# A minibinder on the helical face of a Bifidobacterium DUF1064 protein

The surface covered by the binder was a mostly helical stretch of a DUF1064 domain-containing protein from Bifidobacterium, where hydrophobic side chains lay among charged ones.

Target sequence: MDVKANYSSTVQHQKAEADRQRERGDDRLYISILRGKARNLMYRQNWQEVSLPEIVERFAPRASPIVKGNKIHYRSLDGAIDVLVDIGGGYLRIQDLKHSTRKRPEYLDLSGHNPRYVIVSGKKVRVLPPEQYNPITHFRIKHMLQIESPKHKS

Starting binder, 93 residues: MKTLEEIMEGMTKQELNEFLAFLEIVEEKVPKAESAEDLERIADEVLDKFPDLDLAYELAQAFAVEYPGIFYSAEERELFVEAFRKAVKRRQQ

Predicted structure:
Amino acid sequence: MDVKANYSSTVQHQKAEADRQRERGDDRLYISILRGKARNLMYRQNWQEVSLPEIVERFAPRASPIVKGNKIHYRSLDGAIDVLVDIGGGYLRIQDLKHSTRKRPEYLDLSGHNPRYVIVSGKKVRVLPPEQYNPITHFRIKHMLQIESPKHKS
Amino acid sequence: MKTLEEIMEGMTKQELNEFLAFLEIVEEKVPKAESAEDLERIADEVLDKFPDLDLAYELAQAFAVEYPGIFYSAEERELFVEAFRKAVKRRQQ
Repeated sequence: MDVKANYSSTVQHQKAEADRQRERGDDRLYISILRGKARNLMYRQNWQEVSLPEIVERFAPRASPIVKGNKIHYRSLDGAIDVLVDIGGGYLRIQDLKHSTRKRPEYLDLSGHNPRYVIVSGKKVRVLPPEQYNPITHFRIKHMLQIESPKHKS
Repeated sequence: MKTLEEIMEGMTKQELNEFLAFLEIVEEKVPKAESAEDLERIADEVLDKFPDLDLAYELAQAFAVEYPGIFYSAEERELFVEAFRKAVKRRQQ
């Protein structure tokens, strides 16, 4: 599956779906998209830019995308990693599924390591505060223009 | 009037952080509100974190227009906006 083409069409589809849901009185998807955009506007200058196809190939090769509201999940086949895209924000994180819980998700840097903690004598020791951890675990998705105009029907 | 998206485009980084707090407070507490008094407490909680009172009121108005589904009724939506108007007015006196 072409990750670039799938991403672009999914973004358009979910934004349109948010508008359709609002017409029916359900604002939840639109609020989620808006939160993502706010985070992008607030923090984007702090985040490294990445190519989504390259990240998916490296961390979750051959993953089929799963769309859930404002999120696209590219889960590795071994179940260890989720490359998690925020549609409204145009950014991704790399979630360590083996060490995440519902209440405490754990994210990776581009080296594939969790920079929040180091293990000392069998115990986690917090290494980075949020203001240092967050910028190296969020990644801005590089905008990729098609050769043909956006007027194309996809 | 401006949409929430249009208002956001003009915000500073600090204002965007305050707006995220606005969304967090309102999404958590408005569905649980049982009275006009609850909505007034919500408005006060938001405004405690939002020094630009005119911007905060503009956001409350736009939010109520764009997110009607969070409210039980049109009456609750009107009370929400009124709670913000009152809280802003008290802080300006």

The binder's first two helices lay against the target's Leu34, Ala38, Leu41 and Met42, with salt bridges to Lys37 and Arg35. Its fourth helix and the following loop reached the target's Asp27, Tyr30 and Ile31. Every structure and effect on binding reported here came from computation, not experiment. All swaps were made in the binder, and each candidate was built from, and compared with, the best design so far.

## 1. Asn17Met and Ile70Ala

Asn17, in the second helix, rested on the target's Met42, while the loop residue Ile70 grazed the target's Asp27. Predicted binding was diminished by the pair. The candidate had no reliable placement, and neither swap could be blamed alone.

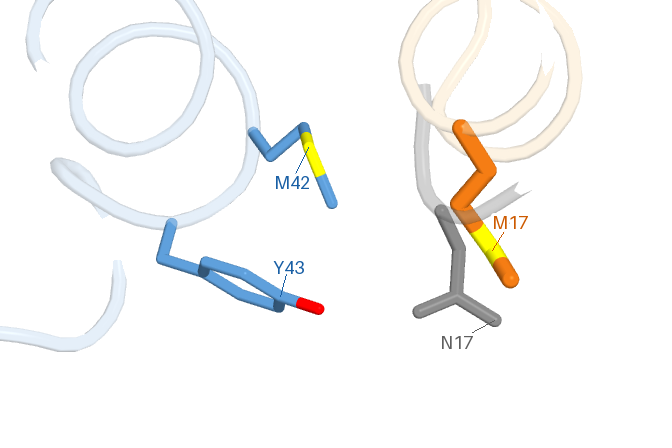
Asn17Met near the target's Met42 and Tyr43, with the old side chain gray, the new one orange and target residues blue. Throughout, dashed lines are the polar contacts of just the one model drawn; the text counts only contacts that most of the models share.

## 2. Phe19His and Gly69Arg

Phe19, in the second helix, touched the target's Leu34, and the loop residue Gly69 made a backbone hydrogen bond to the target's Asp27. For modelled binding, the combination was detrimental. No dependable pose emerged; a more polar ring or a crowded loop could have been responsible.

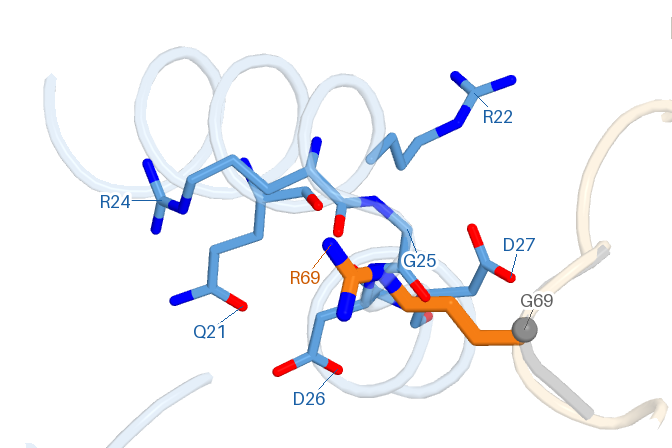
Gly69Arg, overlaid on the earlier pose, near the target's Arg22, Gly25 and Asp27.

## 3. Leu20Tyr and Glu66Asn

Leu20 lay against the target's Ala38 and Met42, while Glu66, in the fourth helix, touched and hydrogen-bonded to the target's Tyr30. The variant lost predicted affinity. Its placement was uncertain, perhaps because tyrosine was too bulky or asparagine replaced a useful acid.

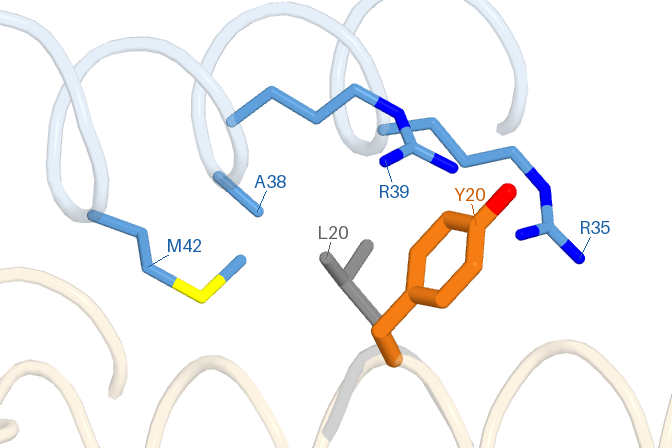
Leu20Tyr, overlaid on the earlier pose, beside the target's Arg35, Ala38, Arg39 and Met42.

## 4. Gly69Asp

This candidate changed only the glycine whose backbone bonded to the target's Asp27. Gly69Asp weakened computed binding and left no convincing pose. Charge repulsion was possible, but the arginine-bearing candidate had also fared worse, so the loop may have needed glycine's small size or backbone freedom.

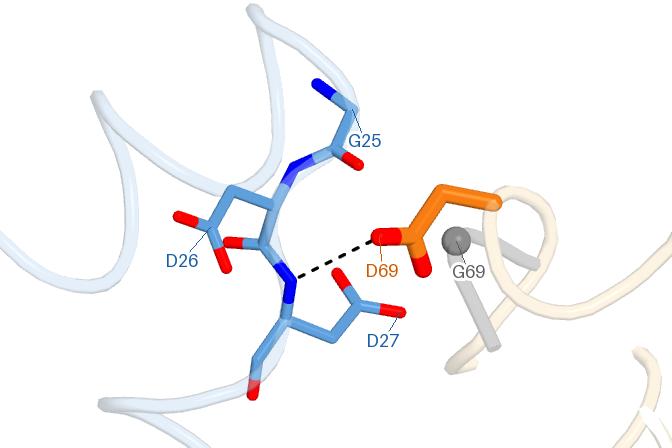
Gly69Asp beside the target's Gly25, Asp26 and Asp27.

## 5. Glu5Gln

Glu5, in the first helix, leaned on the target's Lys37 and formed a salt bridge with it. Predicted binding strength for the variant seemed far higher than for the best design so far, and Gln5 was carried forward.

The neutral amide hydrogen-bonded to Lys37. Elsewhere, the binder's Phe19, Leu23 and Phe63 gained contacts with the target's Ala38, Leu34 and Ile31, respectively. The binder lost Glu9's salt bridge to Lys37, Leu20's contact with Met42 and Glu66's hydrogen bond to Tyr30. The benefit may therefore have come from a resettling of the whole interface.

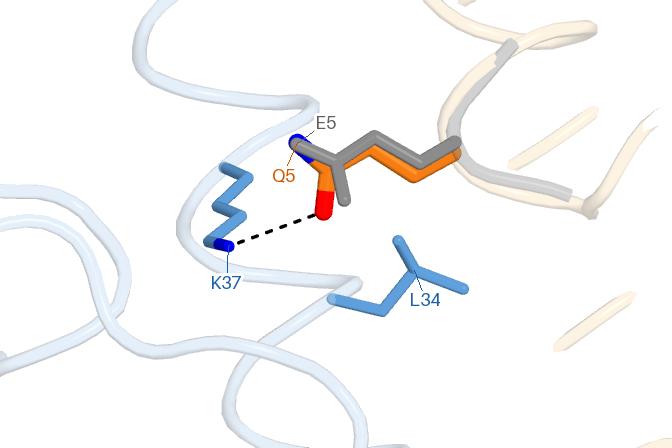
Glu5Gln near the target's Leu34 and Lys37, with the old binder overlaid on the new pose.

## 6. Glu9Ala and Leu16Ala

Glu9, in the first helix, now only brushed the target's Leu41, whereas Leu16, in the second, nestled among the target's Ala38, Leu41 and Met42. Expected affinity after these swaps was greatly reduced. The complex could not be modelled with confidence. Lost hydrophobic bulk at position 16 was a plausible cause, though it was not tested alone.

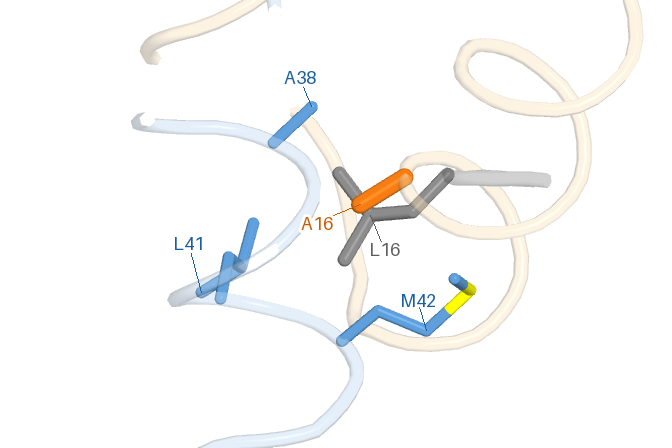
Leu16Ala facing the target's Ala38, Leu41 and Met42.

## 7. Leu20Ala

Here Leu20, by now resting on the target's Arg35, Ala38 and Arg39, was shortened. Predicted binding was sharply diminished, and the pose became unreliable. Leucine probably filled the space over the small Ala38 and between the arginine stems, which a methyl group could not do.

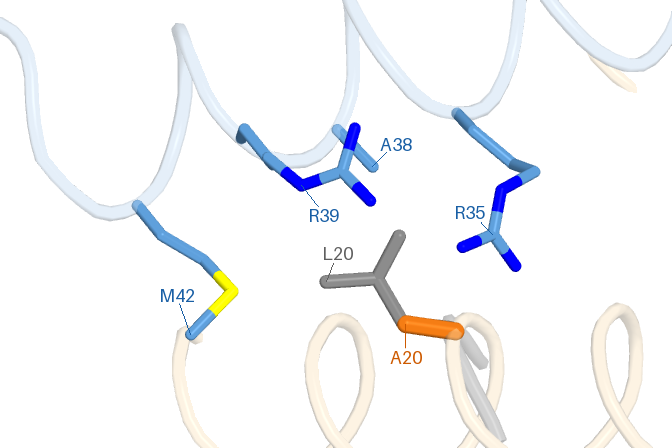
Leu20Ala, overlaid on the earlier pose, near the target's Arg35, Ala38, Arg39 and Met42.

## 8. Phe19Leu and Glu27Gly

Phe19 covered the target's Leu34 and Ala38, and the binder's Glu27, further along the same helix, touched the target's Ile31. For computed binding, the pair was strongly detrimental. No secure placement was found. Both swaps removed packing surface, and glycine also tends to destabilize helices.

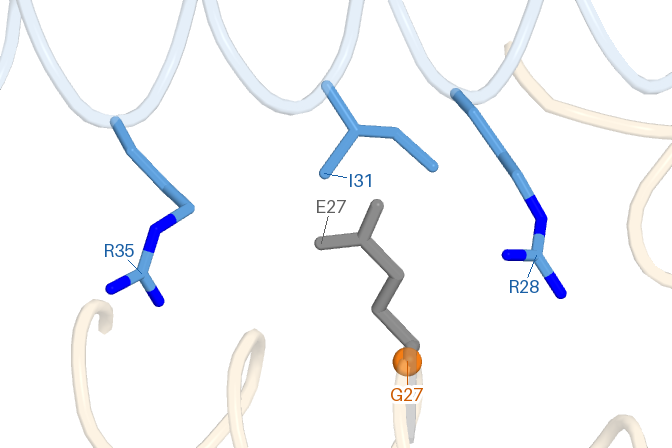
Glu27Gly, overlaid on the earlier pose, near the target's Arg28, Ile31 and Arg35.

## 9. Glu27Leu

The binder's Glu27, still against the target's Ile31, was now swapped alone. The variant lost much of its predicted affinity and had no trustworthy pose. Although leucine might have suited Ile31, the target's Arg28 and Arg35 lay nearby, and this site probably preferred a flexible chain with a polar tip.

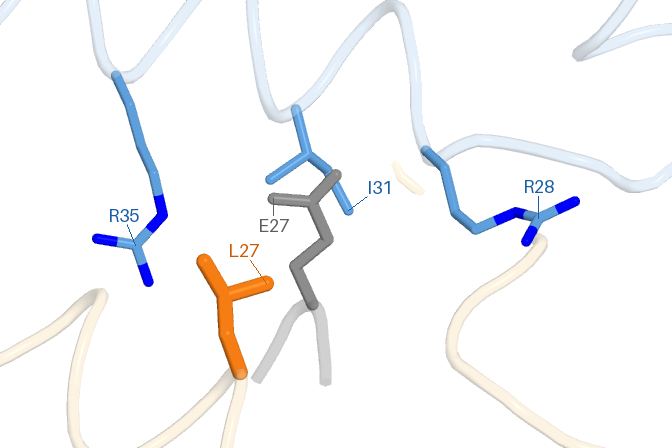
Glu27Leu among the target's Arg28, Ile31 and Arg35.

## 10. Met8Trp and Lys13Trp

Met8, in the first helix, contacted the target's Leu34, Lys37, Ala38 and Leu41, while Lys13, in the second, lay on the target's Met42. The tryptophans greatly weakened modelled binding. The binder's position was unresolved, possibly because one or both rigid rings could not fit where flexible chains had been.

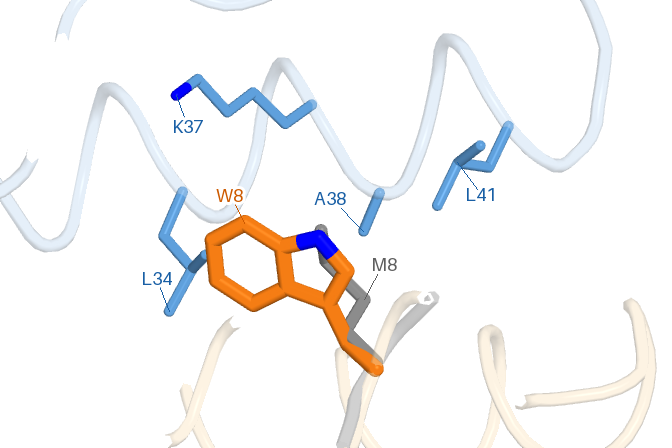
Met8Trp, overlaid on the earlier pose, against the target's Leu34, Lys37, Ala38 and Leu41.

## 11. Gln5Glu and Pro51Lys

Gln5 hydrogen-bonded to the target's Lys37, and the loop residue Pro51 had no lasting target contact. Predicted binding strength seemed far lower than for the best design so far, with no credible pose. This agreed with the earlier preference for glutamine, although removing the proline might also have mattered.

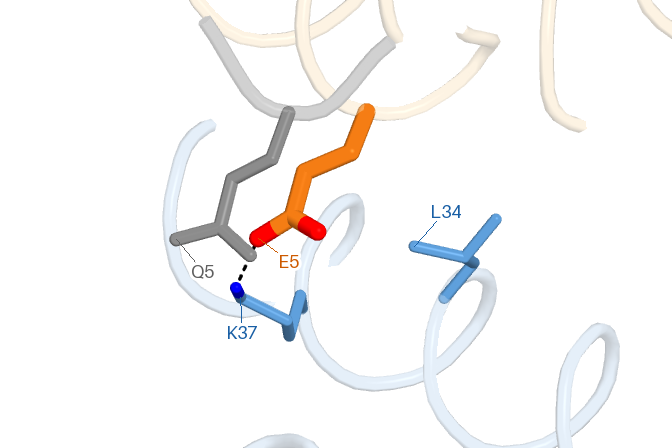
Gln5Glu near the target's Leu34 and Lys37.

## 12. Met8Ile and Tyr67Met

Met8 spanned the target's Leu34, Lys37, Ala38 and Leu41, and the loop residue Tyr67 lay on the target's Asp27, Tyr30 and Ile31. Computed affinity after these swaps was improved, and both were kept.

Ile8 touched only Lys37 and Leu41, while Met67 retained the tyrosine's partners. The binder's Glu9 regained its salt bridge to Lys37, and Glu66 gained a backbone hydrogen bond to the target's Arg22. The binder's Leu23, Phe63 and Ile70 lost packing against Leu34, Ile31 and Asp27, respectively. More compact side chains may have let the polar groups settle, but neither swap could be credited separately.

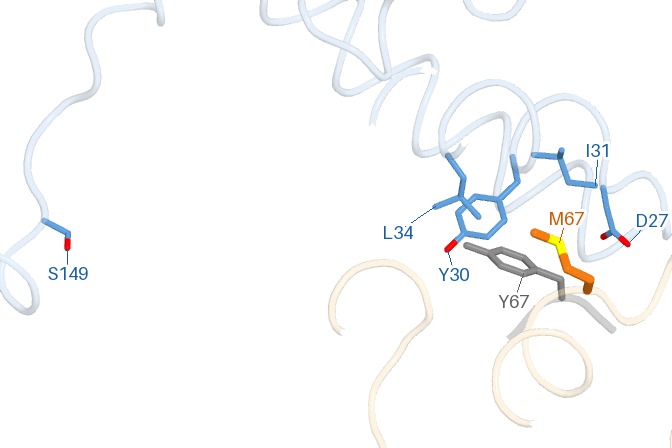
Tyr67Met beside the target's Asp27, Tyr30, Ile31 and Leu34.

## 13. Glu27Phe and Glu66Tyr

The binder's Glu27 now touched the target's Ile31 and formed a salt bridge with its Arg35, while Glu66 hydrogen-bonded to the target's Arg22 and Tyr30. Predicted binding was severely diminished by the aromatic replacements. The pose was indeterminate, plausibly because acids had been removed from beside the target's arginines.

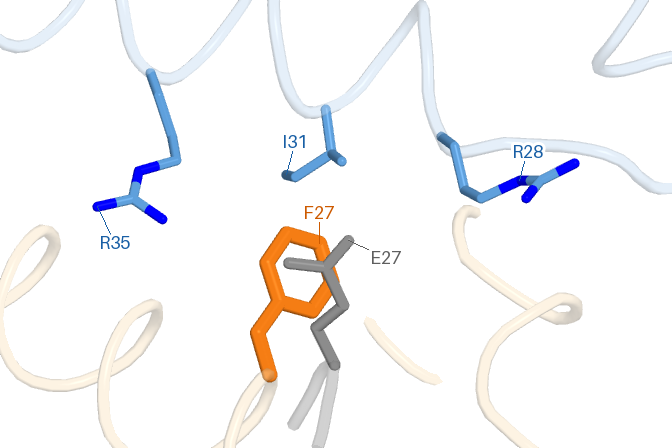
Glu27Phe near the target's Arg28, Ile31 and Arg35.

## 14. Glu66Asn and Gly69Pro

Glu66 and Gly69 tied the fourth helix and loop to the target's Arg22, Tyr30 and Asp27 through hydrogen bonds. For modelled binding, these swaps were highly detrimental. No firm pose remained. Proline restricts the backbone and lacks an amide hydrogen, so it may have disrupted the loop, though asparagine could have contributed.

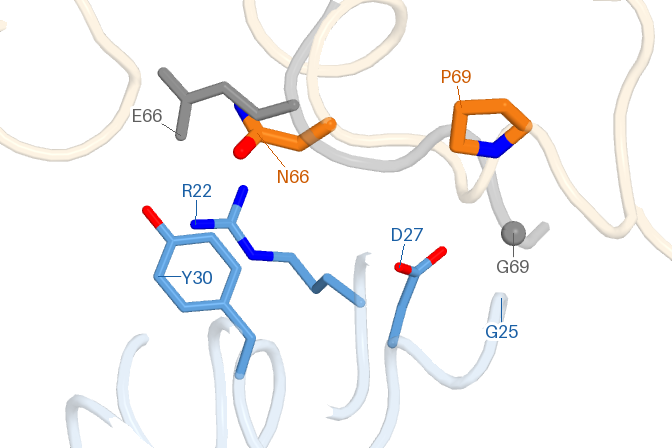
Glu66Asn and Gly69Pro, overlaid on the earlier pose, near the target's Arg22, Gly25, Asp27 and Tyr30.

## 15. Glu27Lys and Glu66Asp

These swaps again replaced the binder's glutamates, one facing the target's Ile31 and Arg35, the other its Arg22 and Tyr30. The variant lost predicted affinity.

Asp66 preserved the hydrogen bonds and also rested against Tyr30. Lys27 still touched Ile31 but brought positive charge close to Arg35. Repulsion was the likelier explanation, even though the binder's Glu24 picked up a salt bridge to Arg35 and Leu23 reached Ile31.

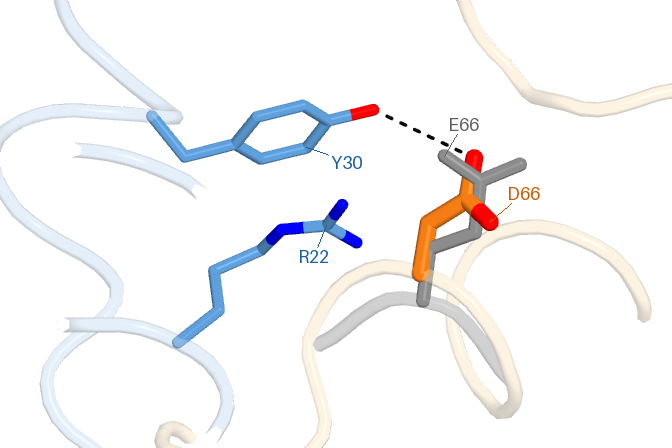
Glu66Asp beside the target's Arg22 and Tyr30.

## 16. Asn17Asp

Asn17 lay against the target's Met42. Asn17Asp had essentially no effect on computed binding and was not retained. Aspartate kept the contact, suggesting that similar shape mattered more here than charge.

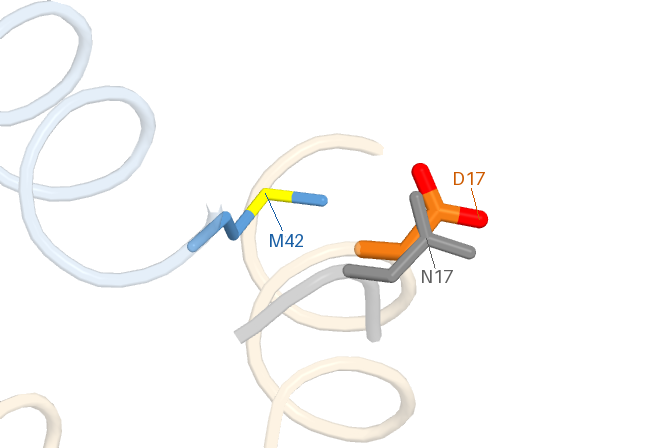
Asn17Asp next to the target's Met42.

## 17. Glu24Asp and Pro68Arg

Glu24, in the second helix, only skimmed the target's Arg35, and the loop residue Pro68 had slight contact with the target's Arg22 and Asp27. Predicted binding strength seemed higher than for the best design so far, and both swaps were adopted.

Asp24 formed a salt bridge with Arg35. Arg68 formed one with the target's Glu23, made a backbone hydrogen bond to Asp27 and lay against Arg22, while the binder's Leu23 gained contact with Ile31. Together, these interactions apparently outweighed the like charges of Arg68 and Arg22.

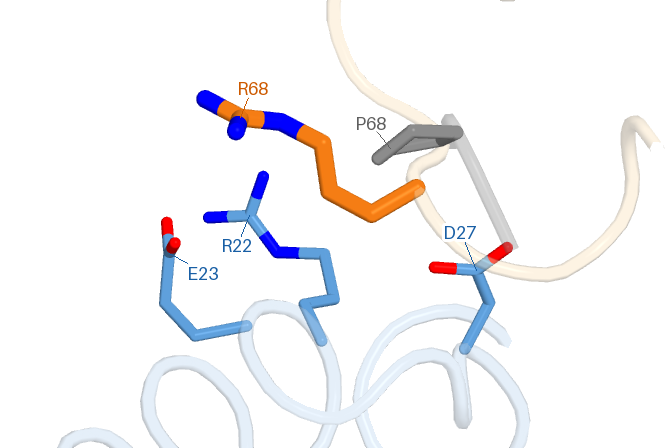
Pro68Arg among the target's Arg22, Glu23 and Asp27.

## 18. Leu23Glu

The binder's Leu23, in the second helix, rested on the target's Ile31 and Arg35. Expected affinity after the swap was reduced.

The new glutamate touched Ile31 and formed a salt bridge with Arg35, but the binder's Glu27 lost its contacts with both. The added acid seemed merely to displace an existing partner, at the cost of a hydrophobic side chain.

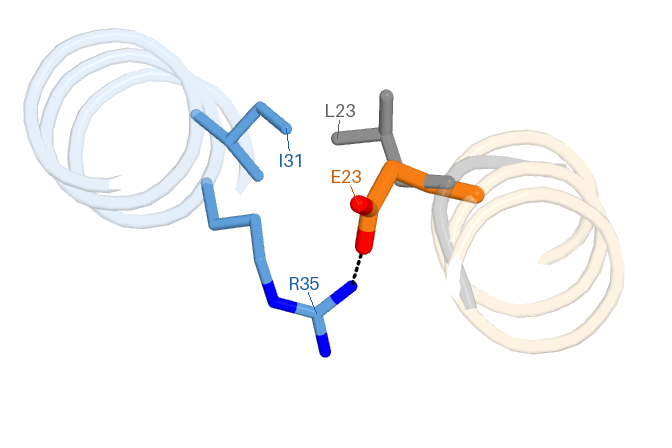
Leu23Glu facing the target's Ile31 and Arg35.

## The final design and what the target favored

Candidate 17 was the best overall, carrying Glu5Gln, Met8Ile, Glu24Asp, Tyr67Met and Pro68Arg. Its interface was modelled confidently, and its predicted binding was far better than that of the starting design.

Final binder: MKTLQEIIEGMTKQELNEFLAFLDIVEEKVPKAESAEDLERIADEVLDKFPDLDLAYELAQAFAVEMRGIFYSAEERELFVEAFRKAVKRRQQ

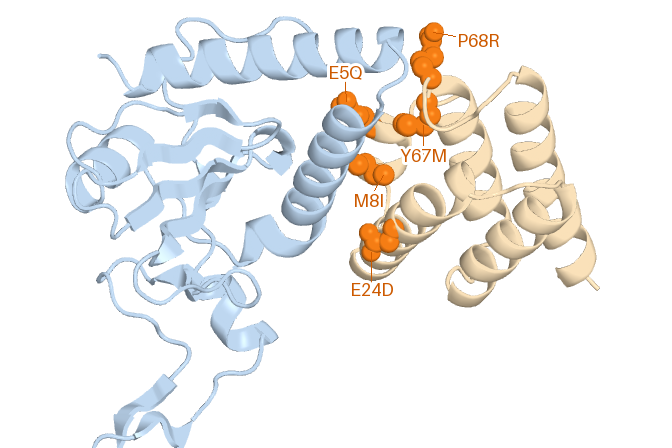
The final complex, with the target pale blue, the binder pale orange and side chains that differ from the start shown as orange spheres.

The predictions favored a hydrophobic center, with the binder's Leu16, Phe19, Leu20 and Leu23 covering the target helix from Ile31 to Met42. Leucine at positions 20 and 23 had the most direct support. Around this center, the target's Lys37 was best met by neutral Gln5, alongside Ile8 and acidic Glu9, and its Arg35 by the acids Asp24 and Glu27. Binder position 17 accepted asparagine or aspartate.

Near the target's Arg22, Glu23, Asp27 and Tyr30, the models favored an acid at binder position 66, followed by Met67, Arg68 and Gly69, although several of these preferences rested on paired swaps. The predictions argued against shrinking the central leucines, introducing bulky rings, replacing Gly69, putting a hydrophobic or positive side chain at binder position 27, or crowding another acid onto the target's Arg35.